# Tuning a minibinder against SsrA-binding protein

The target is SsrA-binding protein from Myxococcia.

Target sequence: MATPRPADGFKLISENRRASMRYTVDEVIEVGIVLTGAEVKSLRAGKMELGDTYAMVLNGQLTLINAYIAPYKYATGPKVEEKRARRLLAHRAEIDRIDGKVSQKGLTLIALRAYFKDSKVKIELGLAHAKDGADRRQEIKRREGDREARAAIKRRMH

Starting binder: QPIKLSAKQLEQLYAAMIEAVKEAVEEAAEEDEDEDEEEEEELHAQMMPEFNRRFYALLREQRQ

The predicted pose of the binder on its target:
């Protein structure tokens, strides 16, 4: 008898913490990723960084660029590079749709989150455009306003 | 006539440009005694979109 499945259909591995400061996300897309067994083991320990991670479509293939996964082990053969390009998994029609938007609209394909879903690693991509200086300054002001409002609320609670 | 780059070479080029932006931002942060996250993000915002425009122009040219 298989053991009862814990309710662990989703487990966050990593988030791109700089995304909201850098980009406005127009659309999110969930994709799979091709990993080695060693990389999967490293991700179970949460050893991934996405802050400078992008995706692109080359020759009909969706590829993750510059994602860091810490080494889990070594081998006598070729070493697995921490920032190697990794193939992403999506339906052909979705890849073609994404490629069209990146190519025609000047959108950038960024990595937003990585997580386990039903024991498989998934990447959440964002079709995004870069914030300009005014948009970024407004985001900074919004964050500062929230802090000041929270501080004012705390003072009243005295 | 520009020589076509392989898919592998394009991946490597894109990764190298991302790292160059990251290194430039990190160098600026190390030189500033009153380091400011806003200044780092401003430099990134100047460099990365320009790089992306040029990279995708290269891709379009190669696709014919």
């Amino acid at each position: 008898m298989a053991t009862p499945r814990p309710a662990d259909g989703f487990k966050l591995i990593s988030e791109n913490r700089r995304a909201s400061m850098r980009y406005t996300v127009d659309e999110v897309i969930e994709v799979g990723i091709v990993l080695t067994g060693a990389e999967v083991k490293s991700l179970r320990a949460g050893k991934m960084e996405l802050g400078d991670t992008y995706a692109m479509v080359l020759n009909g293939q969706l590829t993750l660029i510059n994602a860091y996964i810490a080494p889990y082990k070594y081998a006598t053969g070729p070493k697995v590079e921490e920032k190697r390009a990794r193939r992403l998994l999506a339906h052909r029609a979705e890849i073609d749709r994404i490629d069209g938007k990146v190519s025609q609209k000047g959108l950038t394909l960024i990595a937003l989150r990585a997580y386990f879903k039903d024991s498989k690693v998934k990447i959440e991509l964002g079709l995004a455009h870069a914030k300009d200086g005014a948009d970024r300054r407004q985001e900074i002001k919004r964050r500062e306003g929230d802090r000041e409002a929270r501080a004012a609320i705390k003072r009243r609670m005295h | 006539q520009p020589i076509k780059l392989s898919a592998k070479q394009l991946e490597q080029l894109y990764a190298a440009m991302i790292e160059a932006v990251k290194e430039a931002v990190e160098e600026a942060a190390e030189e500033d005694e009153d380091e400011d996250e806003e200044e780092e993000e401003e430099l990134h915002a100047q460099m990365m979109p320009e790089f992306n425009r040029r990279f995708y122009a290269l891709l379009r040219e190669q696709r014919q």

All structures and binding changes here are computed predictions, unconfirmed by measurement.

## 1. L10Q and Y56D

Q: Binder L10 rests against target L58, and binder Y56 against target V102. How does the L10Q/Y56D candidate bind compared with the starting design, our first reference?

A: It is predicted to bind far more weakly, with no reliable pose. Both replacements put polar groups against greasy side chains, so either could be responsible.

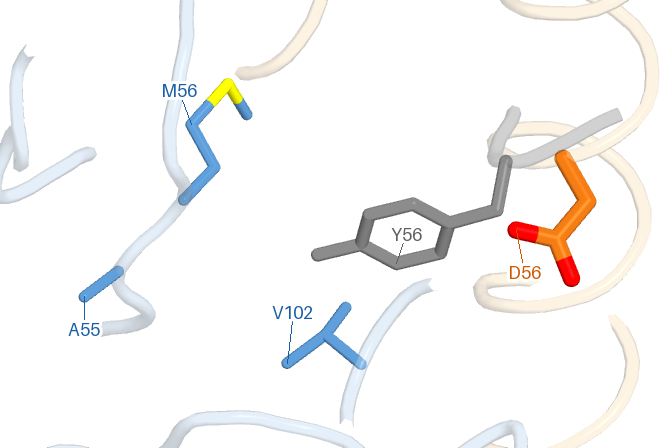
Y56D overlaid on the earlier pose near target A55, M56 and V102, with the old side chain gray, the new one orange and target residues blue. These views use one predicted model apiece and draw its polar contacts as dashes; some don't hold up in repeat predictions, and the text doesn't count them.

## 2. E33P, Q46R and M48F

Q: Binder M48, on the second helix, touches target Y54, while E33 and Q46 have no lasting contacts. Do E33P, Q46R and M48F weaken the interaction?

A: No, the modelled interaction tightens, and this becomes the reference. Only F48 reaches the target, still at Y54. Ring-against-ring packing is a plausible reason, though the other replacements may contribute.

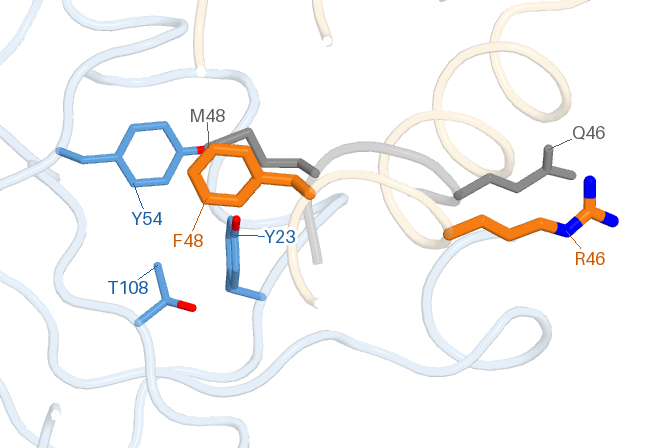
M48F and Q46R, with target Y23, Y54 and T108.

## 3. Y14R and E42W

Q: Binder Y14, on the first helix, lies against target Y54, M56 and I65, and binder E42 grazes target R136. Is Y14R/E42W an improvement or a regression?

A: A large predicted regression, with no convincing pose. Arginine probably suits that hydrophobic patch poorly, although the bulky tryptophan could also interfere.

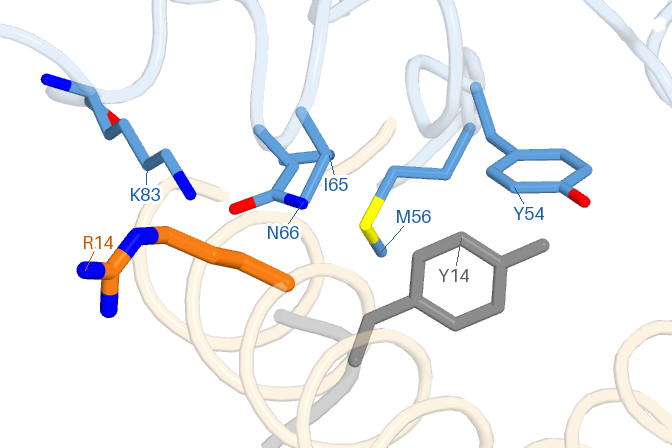
Y14R overlaid on the earlier pose near target Y54, M56 and I65.

## 4. E11Y, E19R and F55N

Q: Binder E11 hydrogen-bonds to target T63 and touches I65 and A85. Binder E19 bonds to target N66 and pairs with K83, while binder F55 covers target M56. Do E11Y, E19R and F55N gain or lose affinity?

A: The candidate loses a great deal of predicted affinity and has no dependable pose. Lost hydrophobic cover, crowding by tyrosine or repulsion from target K83 could each contribute.

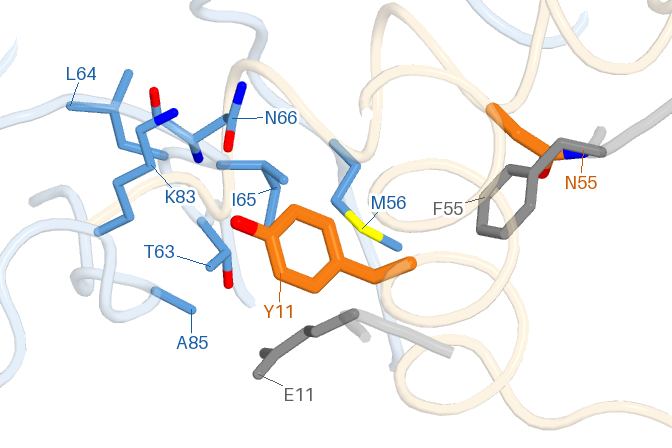
E11Y and F55N overlaid on the earlier pose near target M56, T63, I65 and A85.

## 5. Y14N, E42F and R53K

Q: Binder Y14 sits on the target's Y54/M56/I65 patch, E42 brushes target R136, and R53 has no regular partner. Should I expect Y14N, E42F and R53K to leave binding intact?

A: Expect a change, much for the worse, with no credible pose. Asparagine is probably too small and polar for the patch, but position 42 again turns aromatic, so the cause is ambiguous.

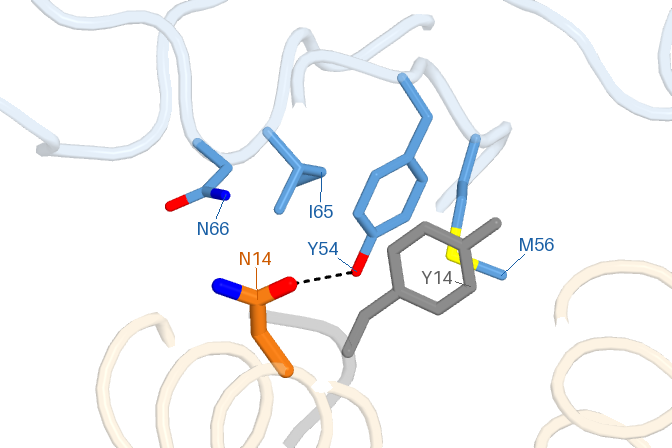
Y14N beside target Y54, M56, I65 and N66.

## 6. L10I, I18W and R53M

Q: Binder L10 meets target L58, binder I18 nestles among target D52, Y54, I65 and N66, and binder R53 has no stable contact. How does the L10I/I18W/R53M candidate bind?

A: Far more weakly than the reference, by prediction, and no pose is trustworthy. Tryptophan may be too large for the site, though it is not tested alone.

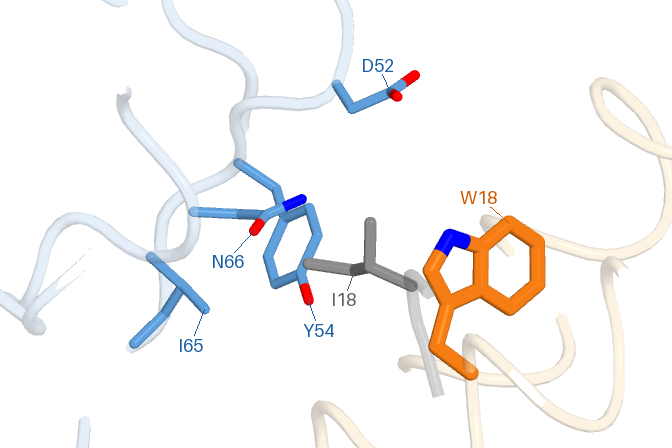
I18W among target D52, Y54, I65 and N66.

## 7. A7D and E41Q

Q: Binder A7 touches target L58, and binder E41 forms salt bridges with target R18 and R22. Do A7D and E41Q weaken the interaction?

A: No, it is predicted to tighten, and both carry forward. D7 keeps L58 and adds a hydrogen bond to target N59. Q41 lies against target R18, M21 and R22, hydrogen-bonding to R22. Exposed salt bridges are often worth little, so these contacts may more than replace them.

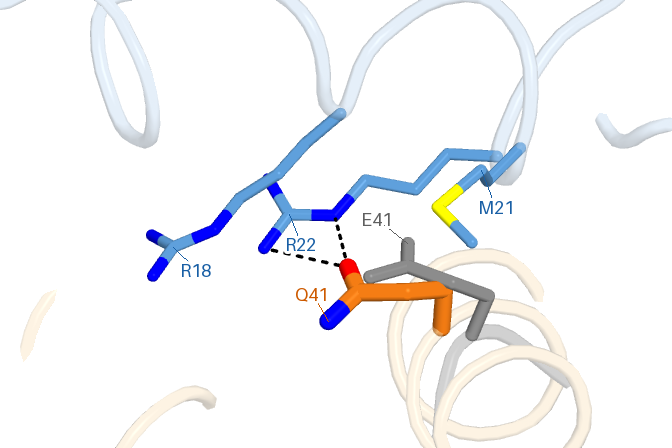
E41Q near target R18, M21 and R22, with the old binder overlaid on the new pose.

## 8. E11I, D36T and P49V

Q: Binder E11 now lies against target M56 and I65, P49 skims target T108, and the loop residue D36 has no lasting contact. Is E11I/D36T/P49V an improvement or a regression?

A: A predicted improvement, and the new reference. I11 meets target M56, V49 reaches target A130, and T36 stays clear. Binder A45 also gains target Y23, and binder N52 bonds to the backbone of target L107. Removing a charge from a greasy surface may help, as may removing a proline from the second helix.

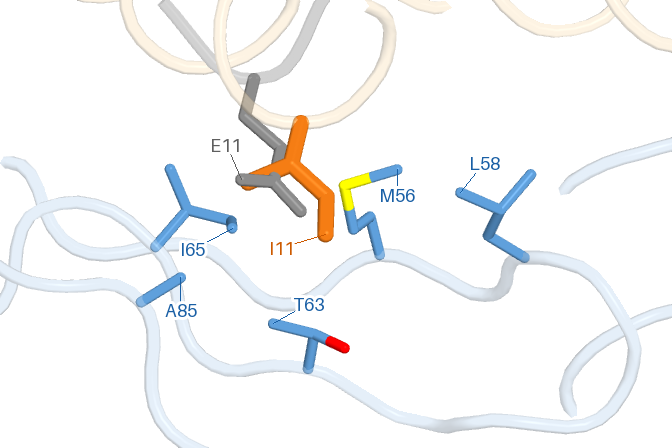
E11I near target M56, L58 and I65.

## 9. E38Y and F48N

Q: Binder E38 grazes target M21, while binder F48 presses on target Y54 and T108. Do E38Y and F48N gain or lose affinity?

A: They lose predicted affinity, and the pose shifts. Y38 reaches target E139 and R142, while N48 hydrogen-bonds to Y54 but leaves T108. That bond may be poor compensation for the ring, though Y38 could also drive the shift.

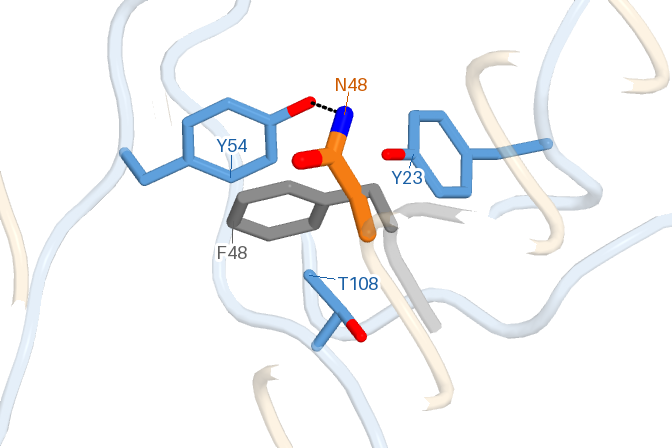
F48N beside target Y23, Y54 and T108.

## 10. A15G, E19H and D34A

Q: Binder A15 brushes target I65, binder E19 now only skims target N66 and K83, and binder D34 has no steady partner. Should I expect A15G, E19H and D34A to change binding?

A: Expect them to leave it intact, so the reference stays. G15 and H19 remain marginal contacts and A34 makes none, suggesting there is little to lose here.

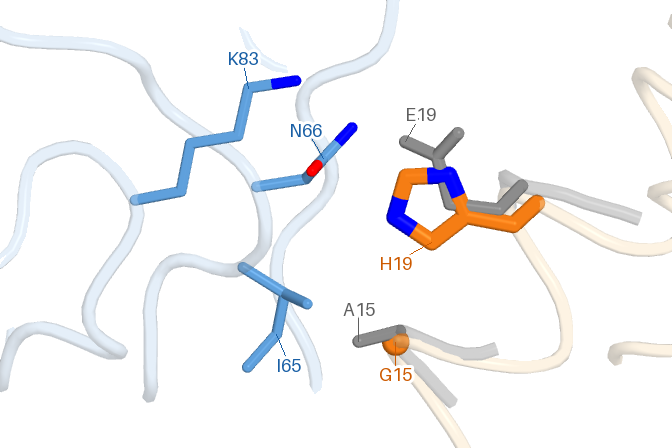
E19H and A15G near target I65, N66 and K83.

## 11. K8E and V25A

Q: Binder K8 and V25, on the first helix, have no sustained target contacts. How does the K8E/V25A candidate bind?

A: It is predicted to bind about as the reference does, and is not kept. Neither new residue engages the target, which likely explains why even a charge reversal is tolerated.

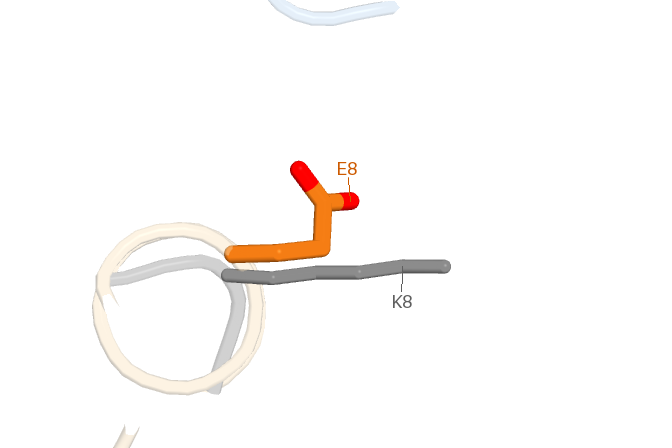
K8E, with no target residue near enough to draw.

## 12. I3P, Y14F and E42Q

Q: Binder Y14 covers target M56 and I65, E42 grazes target M21, and I3 is off the interface. Do I3P, Y14F and E42Q weaken the interaction?

A: No, the modelled interaction is essentially unaffected, and the reference stands. F14 covers target Y54, M56 and I65, Q42 stays peripheral, and P3 makes no contact. The tyrosine hydroxyl appears dispensable.

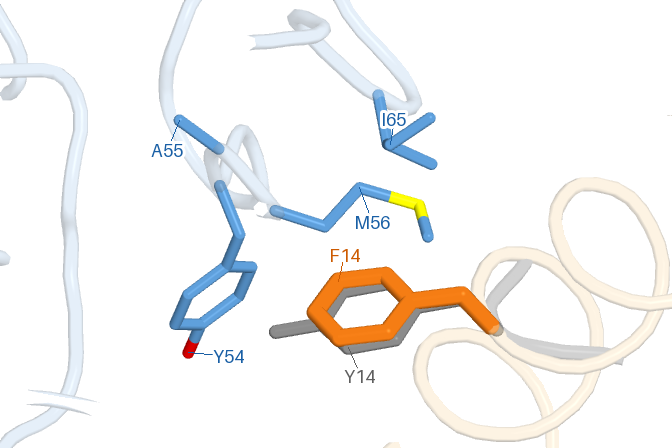
Y14F near target Y54, M56 and I65, with the old binder overlaid on the new pose.

## 13. Y14F, E27Q and E42Q

Q: Binder Y14 and E42 start from those same contacts, and E27 has none. Is Y14F/E27Q/E42Q an improvement or a regression?

A: Neither; it is predicted to perform on par and is set aside. F14 covers the same patch and both glutamines contribute little contact, again suggesting that the ring is what matters.

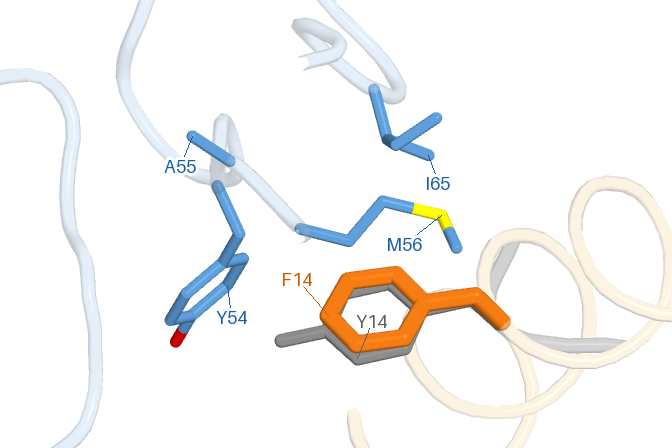
Y14F beside target Y54, A55, M56 and I65.

## 14. E19S, Q41W and A45K

Q: Binder E19 skims target N66 and K83, and binder Q41 touches target M21 and bonds to R22. Binder A45 tucks against target R22, Y23 and A130. Do E19S, Q41W and A45K gain or lose affinity?

A: Predicted affinity falls sharply, and the pose moves. S19 loses contact, W41 keeps R22 without the hydrogen bond, and K45 bonds to R22's backbone but leaves A130. The larger side chains probably crowd this snug region.

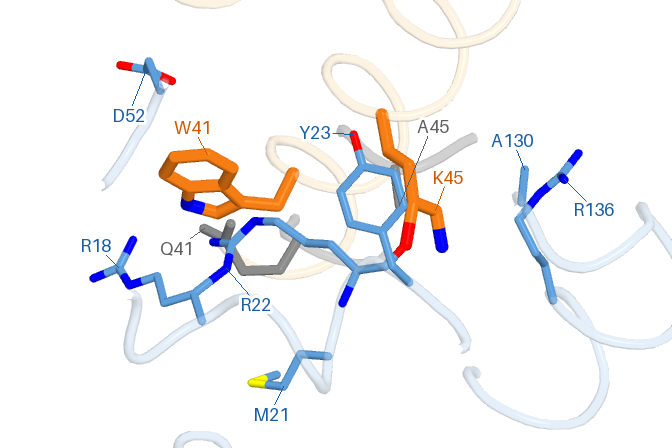
Q41W and A45K near target M21, R22, Y23 and A130.

## 15. L10F, Y14L and E37R

Q: Binder L10 touches target L58, binder Y14 covers target M56 and I65, and binder E37 meets target M21. Should I expect L10F, Y14L and E37R to leave binding intact?

A: Expect a change, much for the worse. All three keep their partners, although binder I11 slips from M56 to I65. The contacts do not readily explain a loss this large; the missing ring at 14 is one possibility.

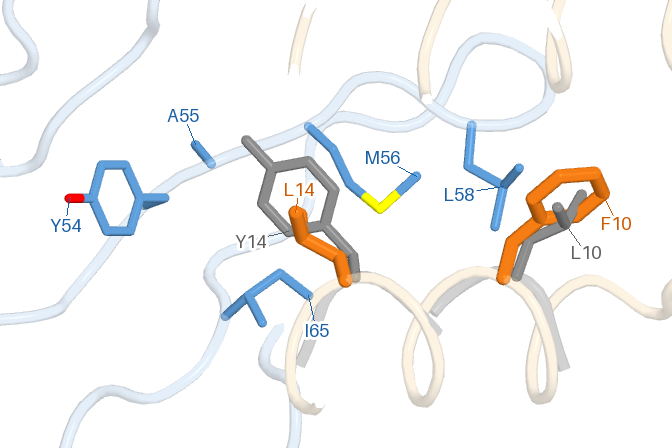
Y14L and L10F near target M56, L58 and I65.

## 16. E37D, R53V and Y56E

Q: Binder E37 touches target M21, and binder R53 grazes target G106. Binder Y56 lies on target V102 and S103 and bonds to the backbone of V57. How does the E37D/R53V/Y56E candidate bind?

A: It is predicted to bind far more weakly, in a different pose. D37 and V53 lose contact, while E56 bonds to target Y54 and T108 instead. As in candidate 1, an acid likely cannot replace this tyrosine's packing, though neither candidate isolates it.

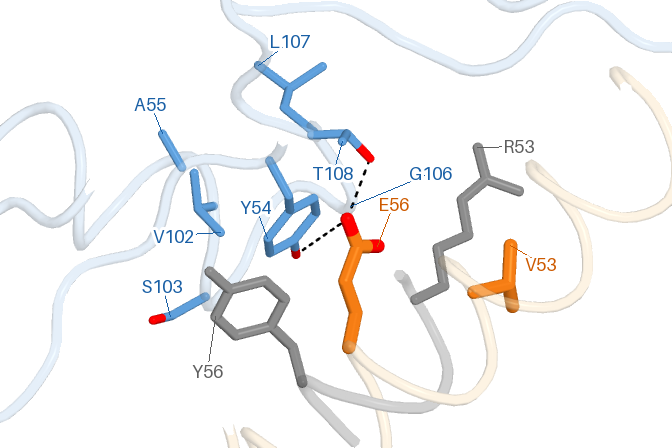
Y56E and R53V near target Y54, V102, S103, G106 and T108.

## 17. E37D, H44F and A45G

Q: Binder E37 meets target M21, binder H44 leans on target R22, and binder A45 touches target R22, Y23 and A130. Do E37D, H44F and A45G weaken the interaction?

A: No, predicted binding is essentially unchanged, and the reference remains. F44 keeps R22, G45 only brushes its neighbours, and D37 lets go of M21. That suggests E37D was not the main problem in candidate 16.

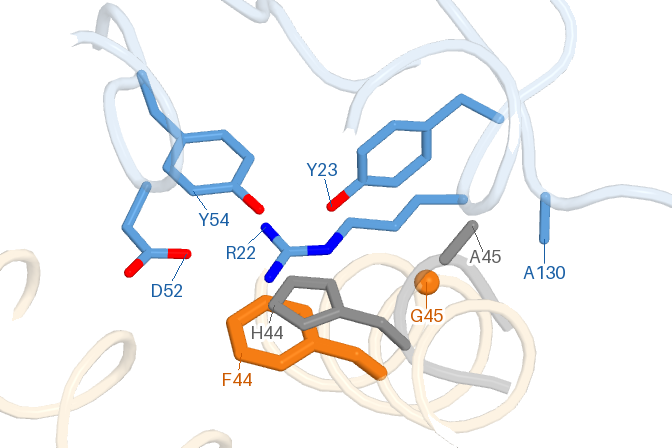
H44F and A45G near target R22, Y23 and A130.

## What the target wants

The best design is candidate 8, which carries A7D, E11I, E33P, D36T, E41Q, Q46R, M48F and P49V. It is predicted to bind far better than the start, with a confidently modelled interface.

Final binder: QPIKLSDKQLIQLYAAMIEAVKEAVEEAAEEDPDETEEEEQELHARMFVEFNRRFYALLREQRQ

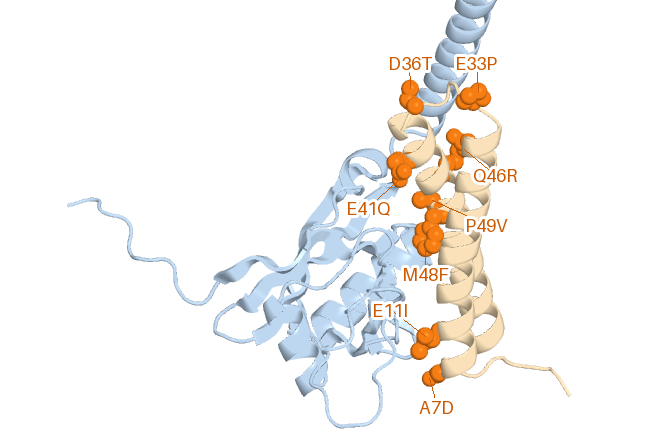
The final complex, with the target pale blue, the binder pale orange and side chains changed from the start as orange spheres.

Replacements always came in groups, so each position's role is inferred. The predictions favor hydrophobic cover over target Y54, M56, L58 and I65, supplied by binder L10, I11, I18, F55 and L59, with aromatic rings at 14 and 48. Tyrosine and phenylalanine both serve at 14. Binder Y56 adds packing on target V102 and a backbone hydrogen bond.

Around this core, they favor hydrogen bonds from binder D7 to target N59, Q41 to target R22, and N52 and R60 to the target's backbone. They also favor a small residue at binder position 45 and valine over proline at 49.

They disfavor charged or small polar replacements at binder positions 10, 14, 48, 55 and 56, and extra bulk at 18, 41 and 45.